The target is a Lentilactobacillus protein from the group of dehydrogenases with different specificities.

Target sequence: MDQIHRQFQTNVFGLMAVNKAFLPIFREQRSGVIVNVSSISAEEGFPYTSVYEASKSAVLSLTEGMNAELGDFGVIVKVLLPGNMNTNIFNKTEVAEQTIEDYVEPWQQFNSMNTVRSNPQITADVMFRMVTDGNNKQVRYYSGPDGEAVPRLKKLLGQQWFWEEFNQRNHGNPSPMWNTLMPQPKGDDSNN

Starting binder sequence: MDFKATPEDIERLARILEGGVALVAPKVKLTPSEVLAVGAEVARSAETGDIDVERILEILRRPS

All structures and effects on binding described here are computed predictions, presumably reasonable but not measured.

## Design 1: I10Y, I51G, L57M

The starting binder is the first template, replaced only when a design outranks it. Its I10 in helix 1 touches target P120, loop residue I51 covers target A17, V18 and A21, and L57 in helix 3 meets target F22. The edited design ranks lower. It cannot be placed reliably, so the cause is uncertain, although glycine necessarily gives up the side-chain packing of I51.

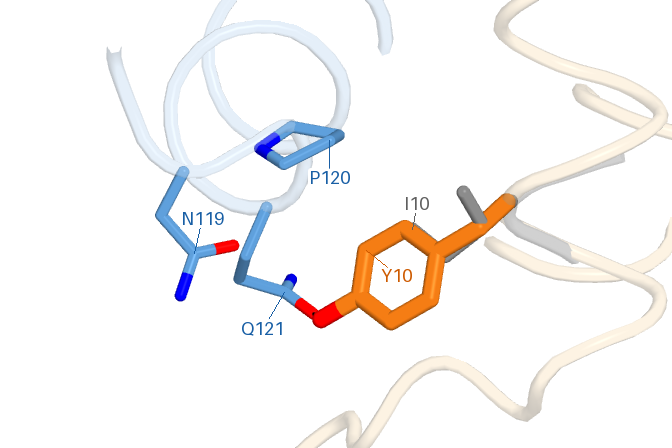
I10Y near target N119, P120 and Q121, with the old side chain gray, the new one orange and target residues blue. Dashes in these pictures mark polar contacts in a single prediction; some don't hold up in repeat predictions, and the text doesn't count them.

## Design 2: V24Y, A43S

V24 on the binder's strand grazes target V33, while A43 in helix 2 has no persistent contact. The modelled interface improves greatly, and this design becomes the template. Y24 forms a backbone hydrogen bond with target V33 and lies against V33, M127 and V131. Since S43 makes no lasting contact either, the gain probably comes from the aromatic ring covering this hydrophobic patch.

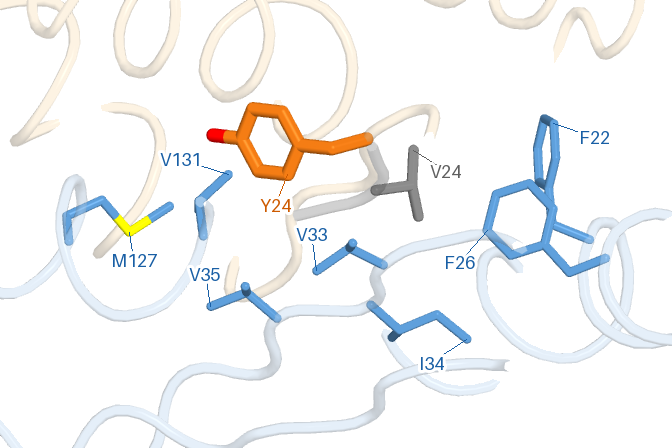
V24Y with target V33, V35, M127 and V131.

## Design 3: K4E, A22F, A25L

Binder loop residue K4 brushes target Q121, strand residue A22 pairs with the backbone of target V35, and A25, just past the strand, has no regular partner. The ranking is essentially unchanged, and the template stays. The new phenylalanine reaches target M127 and V131, and L25 meets target F26. However, binder Y24 loses target M127 and binder V35 loses target V131, so gains and losses may cancel.

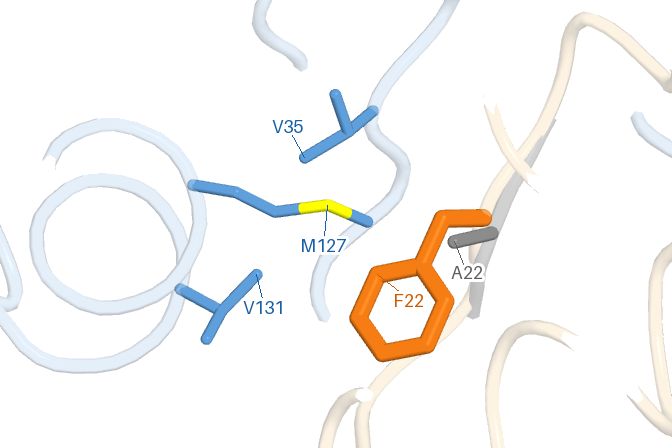
A22F with target V35, M127 and V131.

## Design 4: A14E, A22F

A14 in helix 1 rests on target I89 and F90, and A22 hydrogen-bonds to target V35. Together the edits are expected to hurt considerably. E14 contacts target T87 and the N88 backbone, while binder L17 loses target F90. The phenylalanine again takes target M127 from Y24. Either rearrangement could be costly, and this design does not separate them.

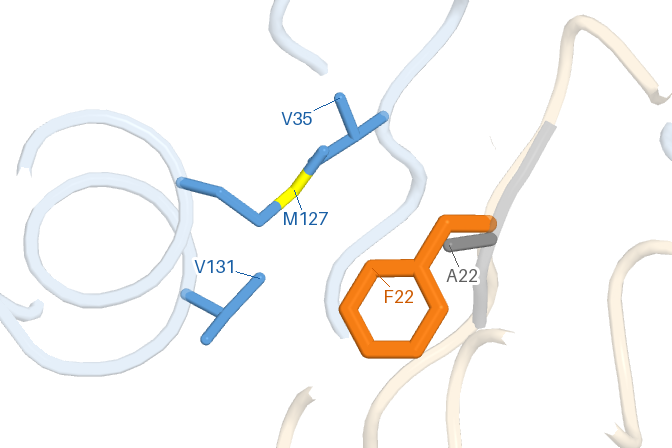
A22F beside target V35, M127 and V131.

## Design 5: A22F, L23A

Both edits fall on the strand, where A22 pairs with target V35 and L23 sits among target V18, F22, F26 and I34. The design ranks far lower. No dependable binding arrangement emerges, but alanine would plausibly leave much of the leucine's hydrophobic pocket empty.

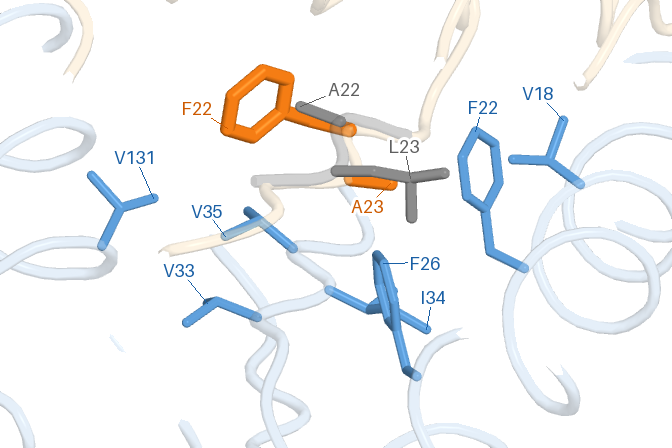
L23A and A22F with target V18, F22, F26, I34 and V35.

## Design 6: L13V, A22F

L13 in helix 1 touches target F90, P120, T123 and A124, and A22 pairs with target V35. Here the modelled interface deteriorates. The shorter valine gains target M127 but loses F90 and P120, and binder Y24 once more leaves M127 as the phenylalanine arrives. The added ring seems to compete for a surface that is already covered.

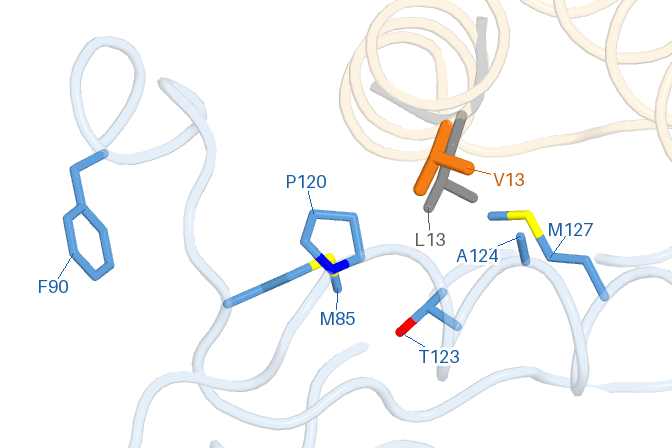
L13V with target F90, P120, T123, A124 and M127.

## Design 7: A5L, A25L

A5, in the binder's opening loop, makes a backbone hydrogen bond to target Q121, whereas A25 has no lasting contact. The pair is expected to help, and both edits enter the template. L5 keeps the bond and adds packing against target P120, Q121 and A124, while L25 only skims target F26, Q29 and G32. Extra buried surface at position 5 is the likelier explanation.

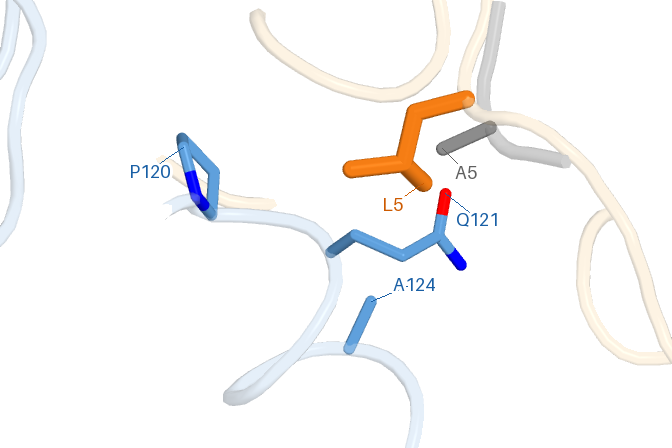
A5L with target P120, Q121 and A124.

## Design 8: K4E, E18Q, A22F

K4 lightly touches target Q121, E18 in helix 1 lies against target T93, and A22 pairs with target V35. This combination ranks lower than the template. E4 and Q18 make only glancing contacts. The phenylalanine spreads over target V35, V37, M127 and V131, yet Y24 again loses M127. That exchange, or removing the charge at position 18, may contribute.

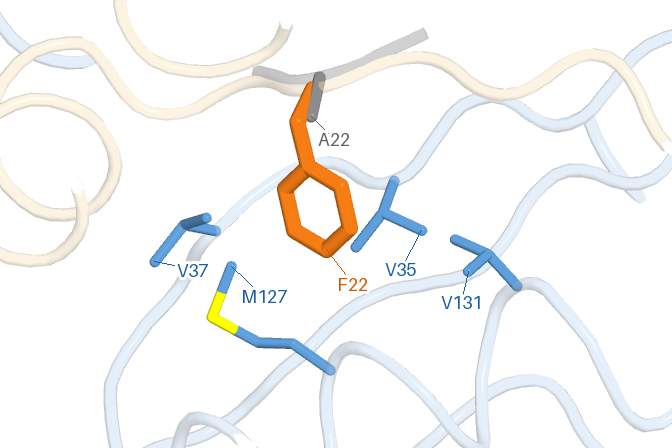
A22F with target V35, V37, M127 and V131.

## Design 9: L13I, Y24K

L13 contacts target F90, P120 and T123, while Y24 bonds to target V33 and covers V35, M127 and V131. The modelled interface deteriorates sharply, leaving the binder's position uncertain. A charged lysine is probably a poor substitute for the ring on this nonpolar patch, though the isoleucine may share responsibility.

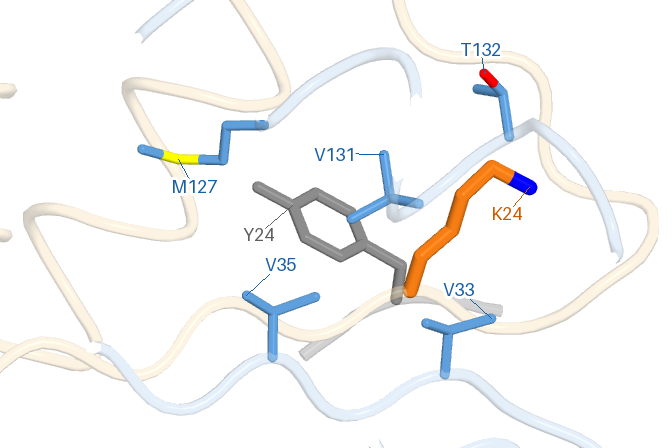
Y24K with target V33, V35, M127 and V131.

## Design 10: L25N, L30I

Both loop leucines make marginal contacts, L25 with target F26, Q29 and G32, and L30 with target F128. The edits are expected to make little difference and are not kept. N25 grazes target S31, and I30 grazes target F128, V131 and T132, suggesting that neither position bears much of the interface.

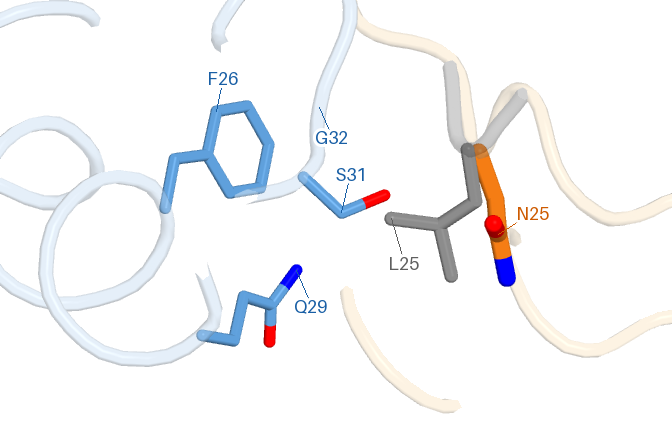
L25N with target F26, Q29, S31 and G32.

## Design 11: I10L, A14E, I56L

In the current template, I10 has no consistent contact, A14 touches target F90, and I56 in helix 3 touches target F22. The design ranks higher and becomes the template. L10 reaches target P120, and L56 stays on target F22. E14 rests on target T87 and hydrogen-bonds to the N88 backbone, while binder E18 gains target I89. Helix 1 may be better seated as a result. A14E also appeared in the much lower-ranked design 4, so the accompanying edits evidently matter.

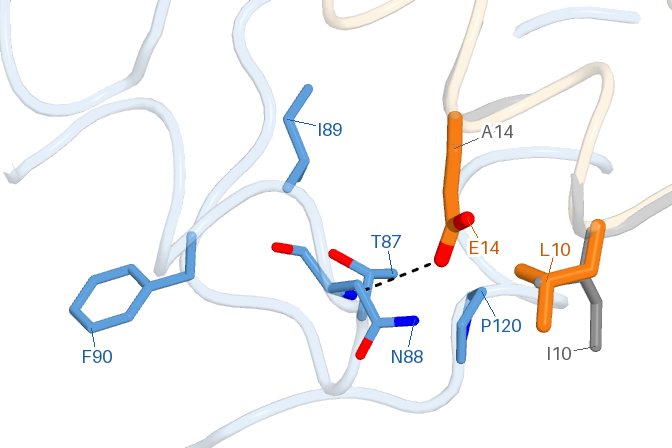
A14E and I10L with target T87, N88, I89, F90 and P120.

## Design 12: I16V, V21Y

I16 in helix 1 leans on target M127, and strand residue V21 on target L15 and V18. These edits are expected to hurt badly. The binder has no reliable placement to inspect, but tyrosine may be too bulky against the target helix, and valine shortens the reach toward M127.

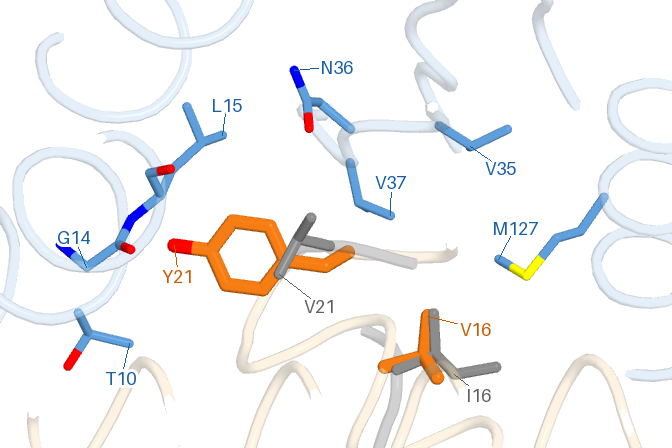
V21Y and I16V with target G14, L15, V37 and M127.

## Design 13: L13V, Y24M, A46Y

L13 touches target P120, Y24 bonds to target V33 and covers M127 and V131, and A46 in helix 2 sits against target G14. The result ranks far below the template, with no trustworthy docked structure. Losing the ring at 24, shortening residue 13 and crowding the close approach to G14 are all possible causes.

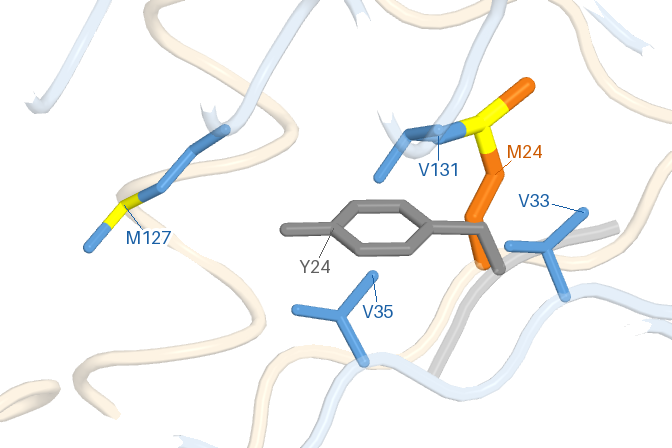
Y24M with target V33, V35, M127 and V131.

## Design 14: Y24V, L25D

Y24, which lies over target M127 and V131, reverts to valine, and L25, at the fringe of target F26 and Q29, becomes aspartate. The modelled interface deteriorates. V24 retains target V131 and the backbone bond to V33 but misses M127, while D25 remains peripheral. As in design 2, this suggests that the tyrosine side chain itself is useful.

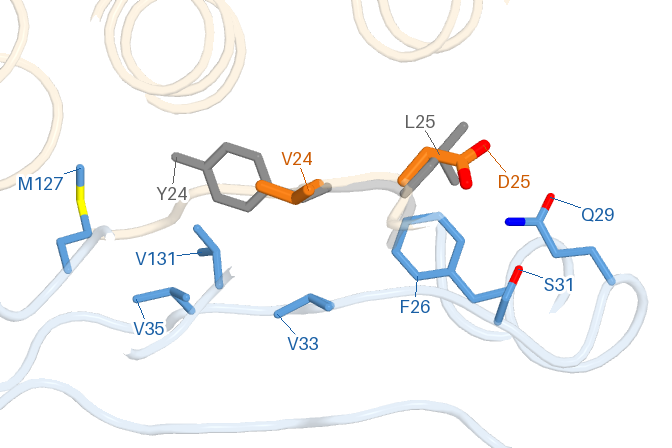
Y24V and L25D with target Q29, S31, V33, M127 and V131.

## Design 15: I16N, L23Y

I16 contacts target M127, and L23 occupies the pocket of target V18, F22, F26 and I34. The design ranks much lower. Both replacements keep those neighbours, and Y23 even adds hydrogen bonding to target N19, but binder V21, Y24 and P26 each lose packing. Polar groups in nonpolar surroundings and a disturbed strand probably outweigh the added bonding.

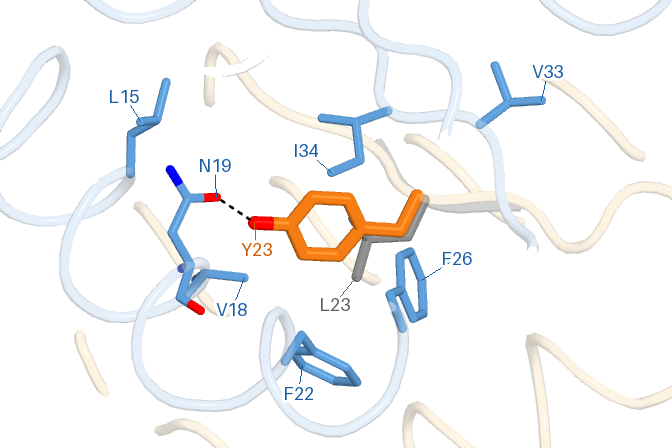
L23Y with target V18, N19, F22, F26 and I34.

## Design 16: E14L, P26E, L56F

E14 engages target T87 and N88, loop residue P26 rests on target G32 and V33, and L56 touches target F22. A large deterioration of the modelled interface follows. L14 meets target I89 but lacks the bond to N88, E26 has no stable contact, and F56 remains on target F22. Losing the hydrogen bond and the proline's packing is a plausible cause.

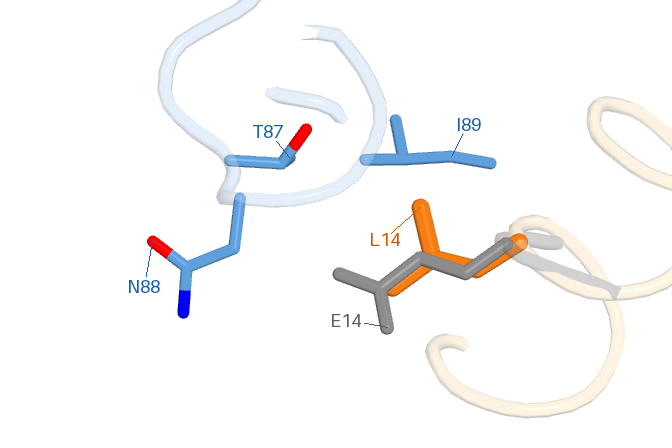
E14L with target T87, N88 and I89.

## Design 17: L23F, L60R

L23 sits among target V18, F22, F26 and I34, and L60 in helix 3 also touches F26. The pair is expected to hurt substantially. F23 keeps the same neighbours, whereas R60 no longer holds against the target and binder P26 loses target V33. The missing leucine contact may explain the drop, though the ring could also fit the pocket less well.

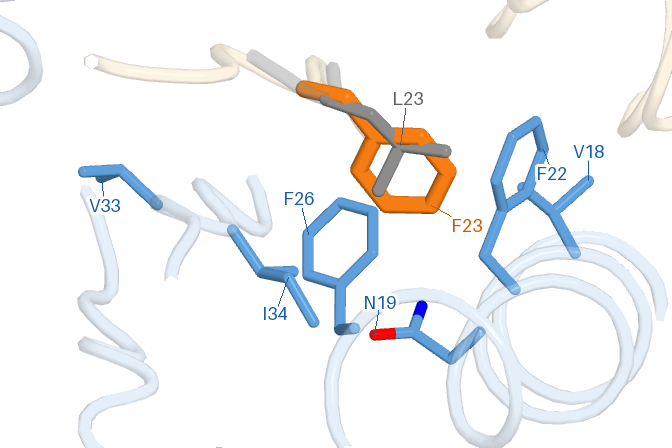
L23F with target V18, F22, F26 and I34.

## Final design and target preferences

Design 11 is the best overall. It carries A5L, I10L, A14E, V24Y, A25L, A43S and I56L, ranks far higher than the starting binder, and has a confidently predicted interface.

Final binder sequence: MDFKLTPEDLERLERILEGGVALYLPKVKLTPSEVLAVGAEVSRSAETGDIDVERLLEILRRPS

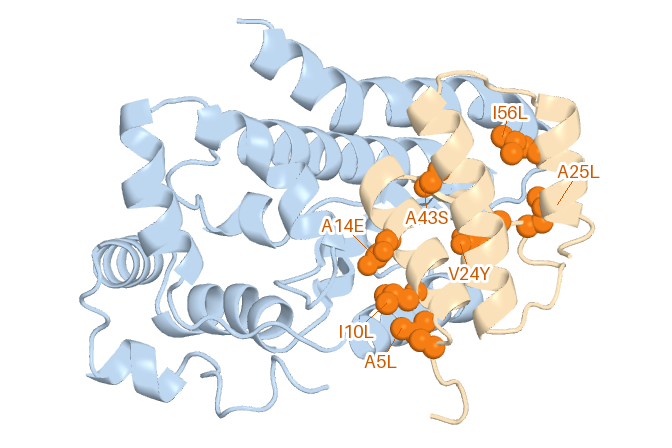
The final complex, with the target pale blue, the binder pale orange and side chains that differ from the start as orange spheres.

The predictions favor a binder that pairs a strand with the target's own, through backbone bonds from G20, A22 and Y24 to target V37, V35 and V33. Because edits always came in groups, preferences at single positions are inferences. The strand appears to want a compact hydrophobic residue at 21, alanine at 22, leucine at 23 for the pocket around target F22 and F26, and tyrosine at 24 over target M127 and V131, followed by proline at 26.

Around the strand, the favored packing is mostly aliphatic. Binder leucines 5, 10 and 13 gather at target P120, I16 and L17 meet target M127 and M85, and binder P32 and V35 cover target F128. Binder A46 and I51 lie on target G14 and V18, while helix 3 residues V53, L56, L57 and L60 cover target F22, I25 and F26. Charged side chains fit along target T87 to K92, where binder E14 bonds to the N88 backbone and E18 forms a salt bridge with K92. Binder positions 25 and 30 seem more tolerant.

The predictions disfavor designs that put aromatic rings at binder positions 21, 23 or 46, shrink L23 or I51, remove the ring at 24, or place polar or charged residues at 16, 26 or 60. Phenylalanine at 22 adds contacts but never accompanies an improvement, probably because it competes with Y24 for the same surface.